A leucine on one of the target's strands lay at the heart of the starting interface, where the nanobody's framework, CDR2 and CDR3 all met it. The target was a NifU N-terminal domain-containing protein from Clostridiaceae, part of the NIF system for FeS cluster assembly. All structures and binding effects here were computed, not measured, and may be mistaken.

Target: MATVPEKLAAYAKMENIMPPDAQCTGCVQGDDRLVILGFKTERKLITEIGYLSSDAKLPILHACMNALCELMKGKAVVTAGLPQRNAIAKLLSDNGTLSEADQSFAIMAELALNYAVCDYASRCKE

Starting nanobody: DVQLVESGGGLVQAGGSLRVSCAASGRISSDYNMGWFRQAPGKEREFVAAIMANSGTPYYADSVKGRFTISRDSAKNTVYLQMNSLKPEDTAVYYCAAFRQPDAYLDDPRPRSLYWGQGTQVTVSS

Modelled complex:
């Protein structure tokens, strides 16, 4: 059974890079960092998902973003619109919670996804 | 329909300087955030710098902080990246990007939330 630091490290080093042709994107601006999340869909299912960040080093940021990407692969876009911060926390912790500071990055990841889902919804009206 | 055009790339010796620029077309309005990403051979595209449309706040990757400066000329709808103290590790194709967040409370039929330029090569010799 992997420990919490081992779970975080495993997710932090994943390489879910935003596809250059992502159709739907969401950008979140933090204090010292910027995150852009993007995905592609087919038949209302997320087929590719990834992110880019101005911060290359912060493990909790990358762990939260990659955990979210792994959770969302193959999921319906409507599922992606539901709150994800607790699902992220469950993947990265033994007890399903993160510290308040670490949880802010799960919230940032969720917000980026929510913006990308809003972008998707705007395109569906056309 | 060409939206972003990069220029100013080239070959420069380590320690040298280079300025790349990106002119945005009229379809990419001045309310888009603008930024630079790069892709070295065999690597994934990575964030370099961005400047926020509303605040003018710049963001930089840690690897370029203190060496690179992003700026924007709103009258020319052009973004610049001044690259000083260049290193061989900076060798890459540099892509201009324009991006925005959808309004979460108002559906906006604006065109794409993310545009890429075609890229300009920067090569830093040792």
């Amino acid at each position: 059974m992997a420990t919490v630091p081992e779970k975080l490290a495993a997710y932090a080093k994943m390489e879910n890079i935003m596809p250059p042709d992502a159709q739907c994107t969401g950008c979140v601006q933090g204090d010292d960092r910027l995150v852009i999340l993007g995905f592609k869909t087919e038949r209302k299912l997320i087929t590719e998902i990834g992110y880019l960040s101005s911060d290359a080093k912060l493990p909790i940021l990358h762990a939260c973003m990659n955990a979210l990407c792994e959770l969302m692969k193959g999921k319906a876009v409507v599922t992606a619109g539901l709150p994800q911060r607790n699902a992220i926390a469950k993947l990265l912790s033994d007890n399903g919670t993160l510290s308040e500071a670490d949880q802010s990055f799960a919230i940032m990841a969720e917000l980026a996804l929510n913006y990308a889902v809003c972008d998707y919804a705007s395109r569906c009206k056309e | 329909d060409v939206q972003l055009v990069e220029s100013g790339g080239g070959l420069v010796q380590a320690g040298g300087s280079l300025r790349v620029s990106c002119a945005a077309s009229g379809r990419i309005s001045s309310d888009y955030n603008m930024g630079w990403f790069r892709q070295a051979p065999g690597k994934e595209r990575e964030f370099v710098a961005a400047i926020m449309a509303n605040s003018g706040t710049p963001y930089y990757a840690d690897s370029v902080k203190g060496r690179f400066t992003i700026s924007r000329d709103s009258a020319k709808n052009t973004v610049y990246l001044q690259m000083n103290s260049l290193k061989p590790e900076d060798t890459a194709v540099y892509y201009c990007a324009a991006f925005r967040q959808p309004d979460a409370y108002l559906d906006d039929p604006r065109p794409r939330s993310l545009y890429w330029g075609q890229g300009t090569q920067v090569t830093v010799s040792s």

Numbering runs sequentially along each chain, without an antibody scheme. That leucine, Leu34, touched binder Phe47, Met52, Tyr59 and Phe99, while CDR3 also reached the target helix carrying Tyr115 and Asp119. Each mutant was compared with the reference, the best design up to that point.

## L106Y and D107K

This CDR3 pair improved predicted binding and became the reference. Binder Asp107 had only grazed target Lys125, and neither new side chain found a steady partner, so the contacts did not explain the gain.

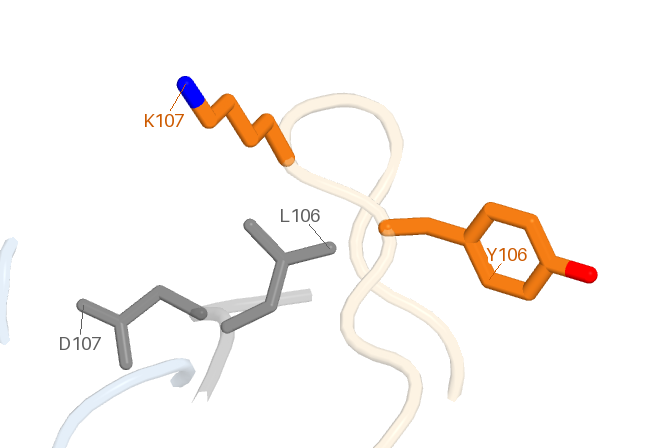
L106Y and D107K, with old side chains in gray and new ones in orange; no target residue, otherwise blue, is near enough to draw. The close-ups each come from a single predicted structure, whose polar contacts are dashed; the discussion ignores those that don't recur across predictions.

## M52F and Y105F

The predicted effect of M52F with Y105F was negative. In CDR2, Phe52 kept methionine's contact with target Gln29 but lost Leu34, and the pose shifted. Phe105 gave up faint contacts with the target helix. A rigid ring may fit position 52 less well than a flexible chain.

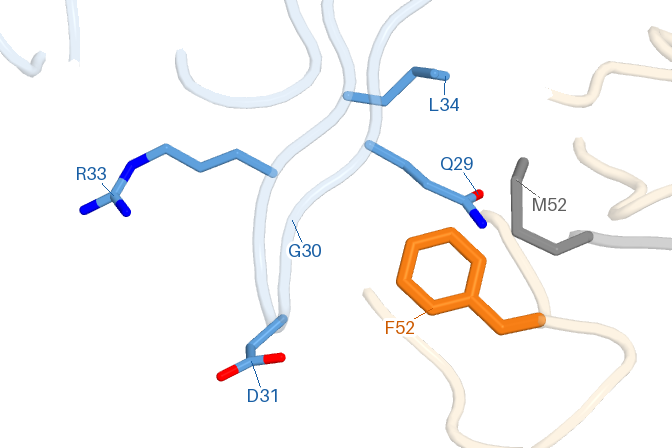
M52F beside target Gln29, Arg33 and Leu34.

## Y59D and Q101F

Together, Y59D and Q101F sharply reduced predicted binding. In CDR2, Tyr59 had hydrogen-bonded to target Gln29 and rested on Asp32, Arg33 and Leu34; aspartate hardly reached the surface. In CDR3, Phe101 gained packing in a shifted pose, but its ring could not replace glutamine's hydrogen bond to the target Cys27 backbone.

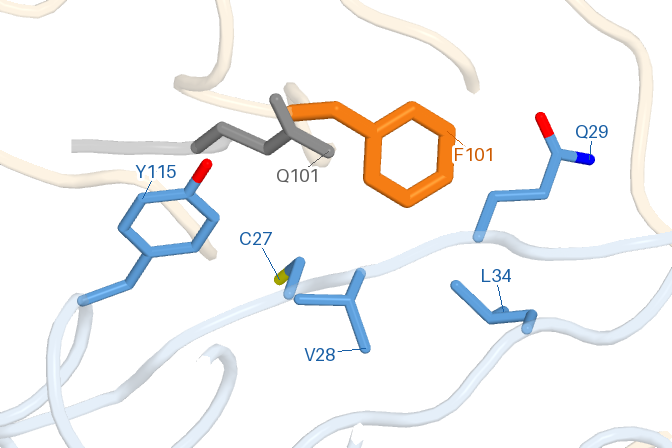
Q101F among target Cys27, Val28, Gln29 and Leu34.

## D103N and L114A

With D103N and L114A, predicted binding improved, giving a new reference. Position 103 had no steady contact either way. Binder Leu114 had leaned on target Met18 and Thr25, whereas Ala114 made a backbone hydrogen bond with Ala22. Binder Phe99 now reached target Met18 and Leu52, and binder Arg100 gained a backbone bond to target Thr25. The smaller side chain perhaps let CDR3 settle closer.

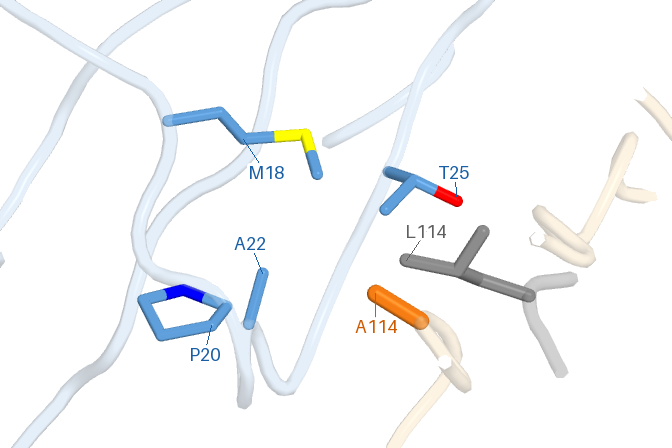
L114A near target Met18, Pro20, Ala22 and Thr25.

## Q101T and P102L

These neighboring CDR3 changes had a strongly negative predicted effect. Thr101 packed on target Cys27, which glutamine now only brushed, and Leu102 traded proline's contact with target Asp119 for Tyr115. Binder Phe99 lost target Met18 and Leu52, suggesting that the loop was seated less well.

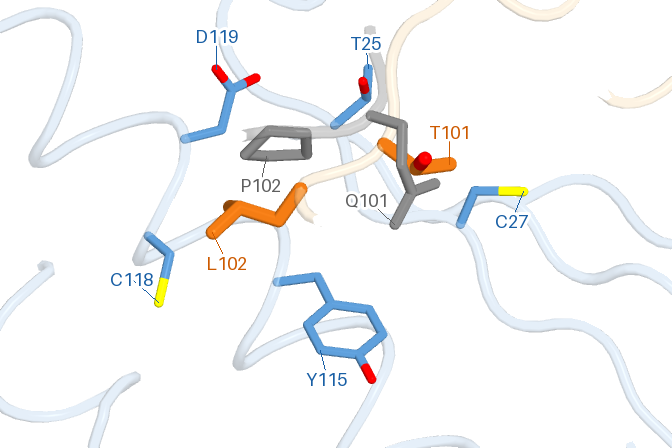
Q101T and P102L near target Cys27, Tyr115 and Asp119.

## N33L and R112L

Predicted binding was greatly reduced by N33L with R112L. In CDR1, Leu33 reached target Leu34, where asparagine had only skimmed Cys27. Binder Arg112 had lain against target Asp21 and made a backbone bond to Arg123; leucine instead met Cys118 and Asp119 in a shifted pose. The added hydrophobic contacts apparently did not compensate.

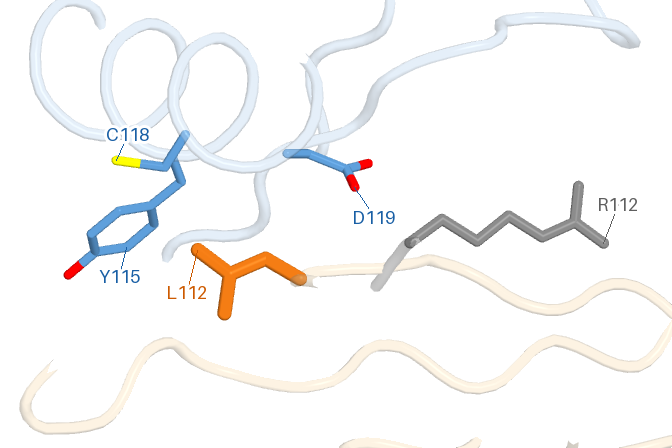
R112L beside target Tyr115, Cys118 and Asp119.

## Y59V and S113N

Combining Y59V and S113N reduced predicted binding. Of tyrosine's partners, Val59 retained only target Asp32. In CDR3, Ser113 had hydrogen-bonded to the backbone of target Ala22 and Gln23 and to Asp119 and Arg123. Asparagine bonded only to the target Thr25 backbone as the pose moved, and may have been too large for this polar niche.

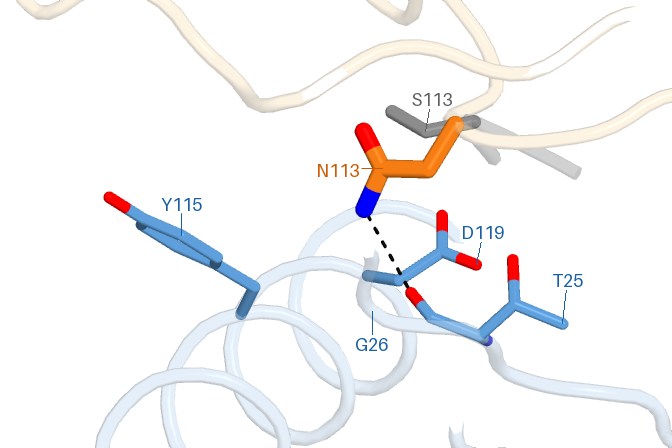
S113N near target Thr25, Gly26 and Asp119.

## S113T and A114F

S113T with A114F left predicted binding essentially unchanged, so the reference stayed. Thr113 kept a hydroxyl and bonded to target Thr25 and Asp119, while Phe114 covered Met18, Thr25 and Ile36. This packing seemingly offset the lost backbone bonds to target Ala22 and Gln23.

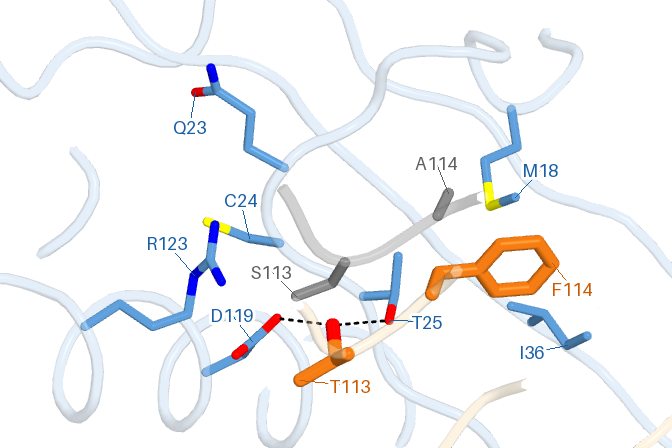
S113T and A114F among target Met18, Thr25, Ile36 and Asp119.

## F99E and P111I

The mutant carrying F99E and P111I had much reduced predicted binding, with no reliable pose. Binder Phe99 had occupied the hydrophobic patch of target Met18, Ile36 and Leu52, probably a costly place to bury a charge. Binder Pro111 had been only lightly in touch with target Gln23 and Arg123.

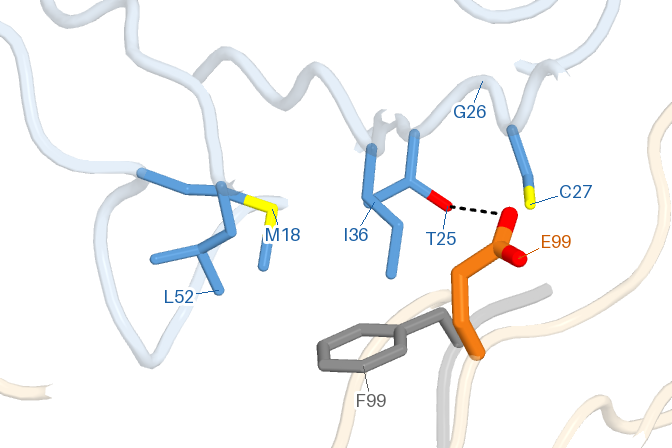
F99E with target Met18, Ile36 and Leu52.

## M52E and F99W

For M52E with F99W, the predicted effect was strongly negative and the pose too uncertain to assign contacts. Glutamate replaced a nonpolar neighbor of target Leu34, and tryptophan may have been too bulky for the patch Phe99 filled. Either change could have been responsible.

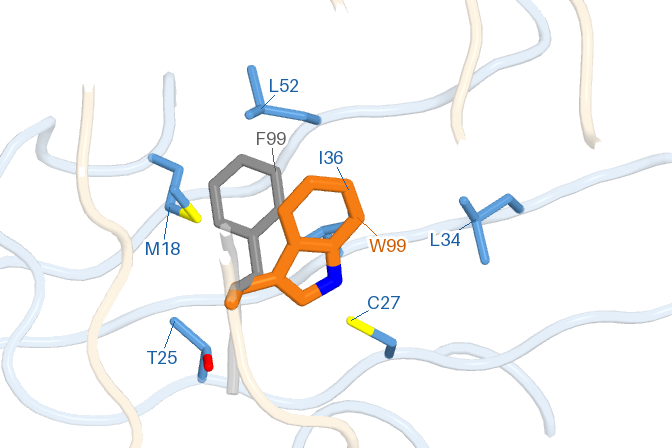
F99W near target Met18, Leu34, Ile36 and Leu52, laid onto the earlier pose.

## R100W and P102Y

Introducing R100W and P102Y reduced predicted binding substantially. Binder Arg100 had formed a salt bridge with target Asp119, a hydrogen bond to Ser122 and a backbone bond to Thr25. The uncharged tryptophan made no lasting contact, and Tyr102 merely brushed target Tyr115 in place of proline's contact with Asp119.

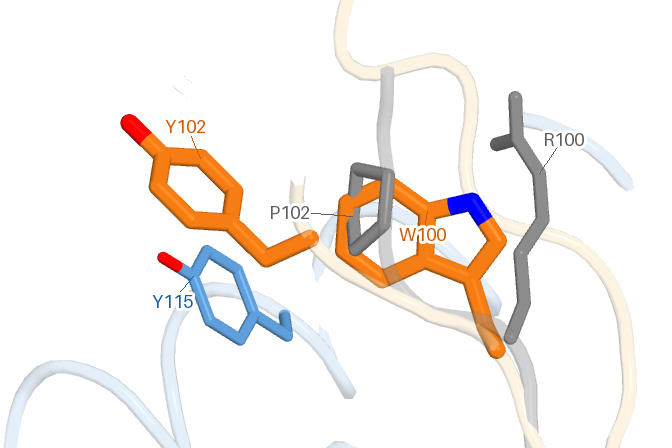
R100W and P102Y with target Tyr115.

## Y59V and Q101D

A large negative effect was predicted for Y59V with Q101D. Valine again seemed too short to span the target surface from Gln29 to Leu34, and Asp101 lost even glutamine's light touch on target Cys27. The pose shifted, and binder Arg100 lost its backbone bond to target Thr25.

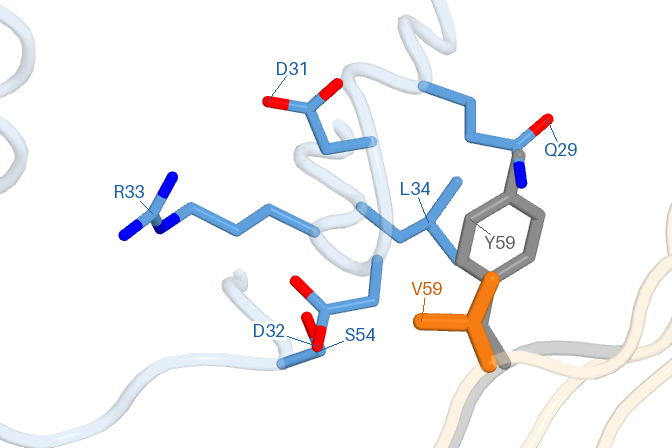
Y59V facing target Gln29, Asp32, Arg33 and Leu34.

## Y59L and P102R

Y59L paired with P102R left predicted binding far below the reference. Like valine, Leu59 packed only on target Asp32, suggesting that an aliphatic chain could not replace the broad ring. Arg102 lay against target Tyr115 and Cys118 without forming a salt bridge to Asp119, and the pose moved.

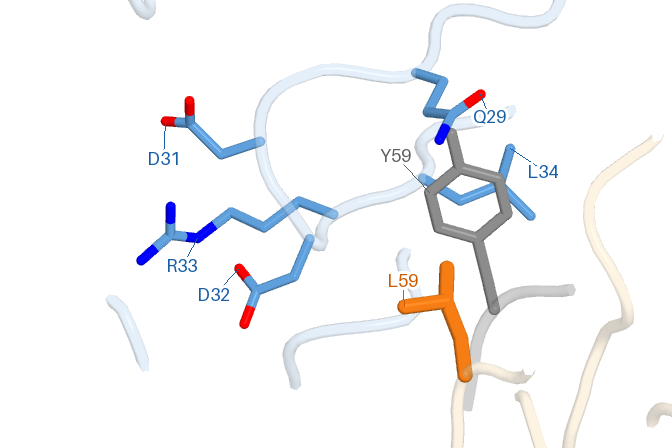
Y59L facing target Gln29, Asp32, Arg33 and Leu34.

## M52F and Q101A

When M52F was joined by Q101A, the predicted effect was strongly negative. This time Phe52 touched both target Gln29 and Leu34, but binder Tyr59 lost both in a shifted pose, hinting at competition for space. Ala101 left target Cys27 and only grazed Gln29.

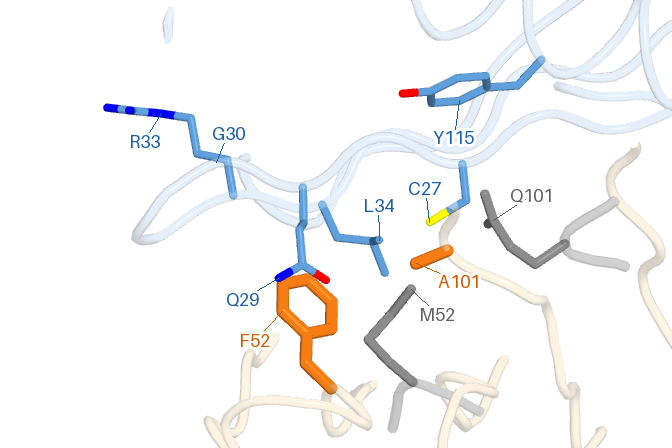
M52F and Q101A near target Cys27, Gln29 and Leu34.

## R100M and P111Y

Predicted binding was markedly reduced with R100M and P111Y. Neither new side chain held a steady contact. Methionine offered much of arginine's length without its charge, and the bonds to target Asp119, Ser122 and Thr25 vanished, as they had with tryptophan.

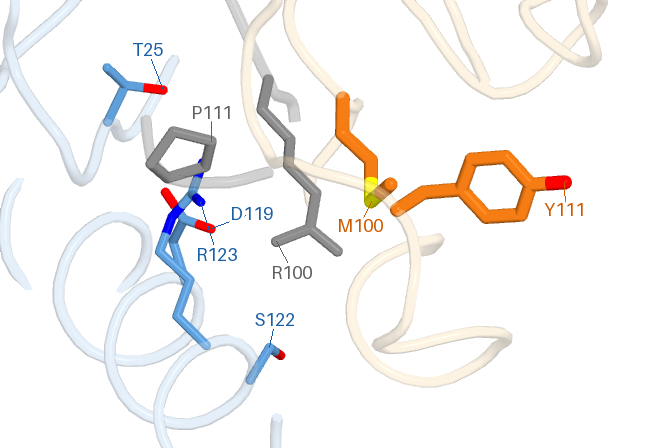
R100M and P111Y near target Thr25, Asp119, Ser122 and Arg123.

## P102G and Y105G

The predicted effect of P102G with Y105G was positive, and both were kept. Proline had packed on target Asp119; glycine, with the backbone NH that proline lacks, made a backbone hydrogen bond to it. Binder Gln101 also bonded to the target Cys27 backbone, while position 105 remained out of contact. Since larger residues at 102 had all accompanied losses, smallness and flexibility plausibly mattered.

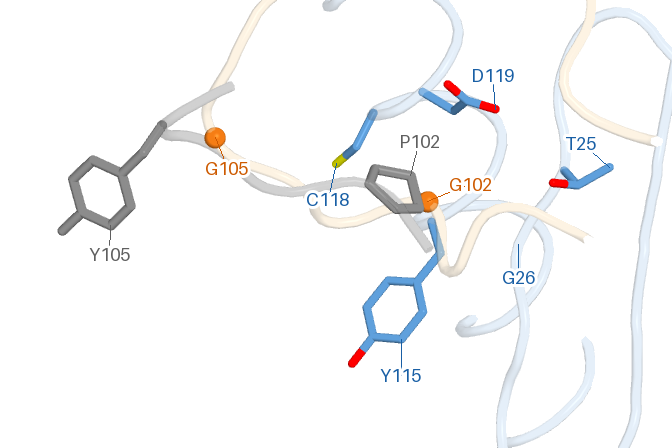
P102G and Y105G near target Thr25, Tyr115 and Asp119.

## What the target wants

The best design carried P102G, D103N, Y105G, L106Y, D107K and L114A, and its predicted binding was greatly improved over the start, with a confidently modelled interface.

Final nanobody: DVQLVESGGGLVQAGGSLRVSCAASGRISSDYNMGWFRQAPGKEREFVAAIMANSGTPYYADSVKGRFTISRDSAKNTVYLQMNSLKPEDTAVYYCAAFRQGNAGYKDPRPRSAYWGQGTQVTVSS

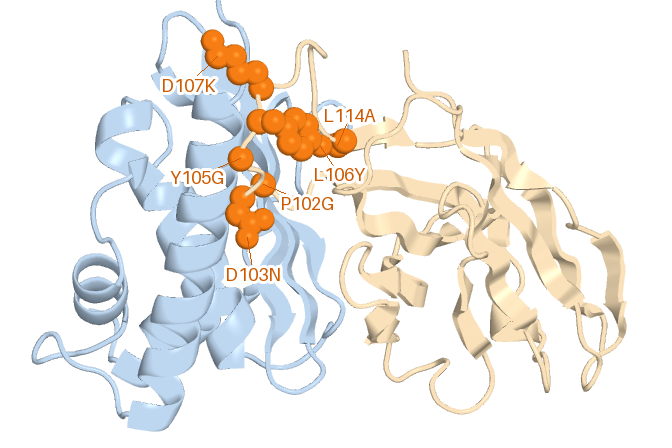
The final complex, with the target in pale blue, the binder in pale orange and changed side chains as orange spheres.

Changes always came in pairs, so individual preferences remained inferences. The predictions favored nonpolar cover for the target's hydrophobic surface: binder Phe47, Met52 and the broad ring of Tyr59 around target Leu34, and binder Phe99 on target Met18, Ile36 and Leu52.

Elsewhere they favored a close, polar CDR3. Binder Arg100 supplied a positive charge for target Asp119, Gln101 bonded to the target Cys27 backbone, and a small hydroxyl side chain suited position 113. Glycine at 102 and alanine at 114 accompanied new backbone bonds, although phenylalanine at 114 was tolerated alongside Thr113.

The predictions argued against charge or extra bulk at binder positions 52 and 99, loss of the ring at 59, replacement of Arg100 or Gln101, large side chains at 102, and trading the contacts of Arg112 for hydrophobic ones.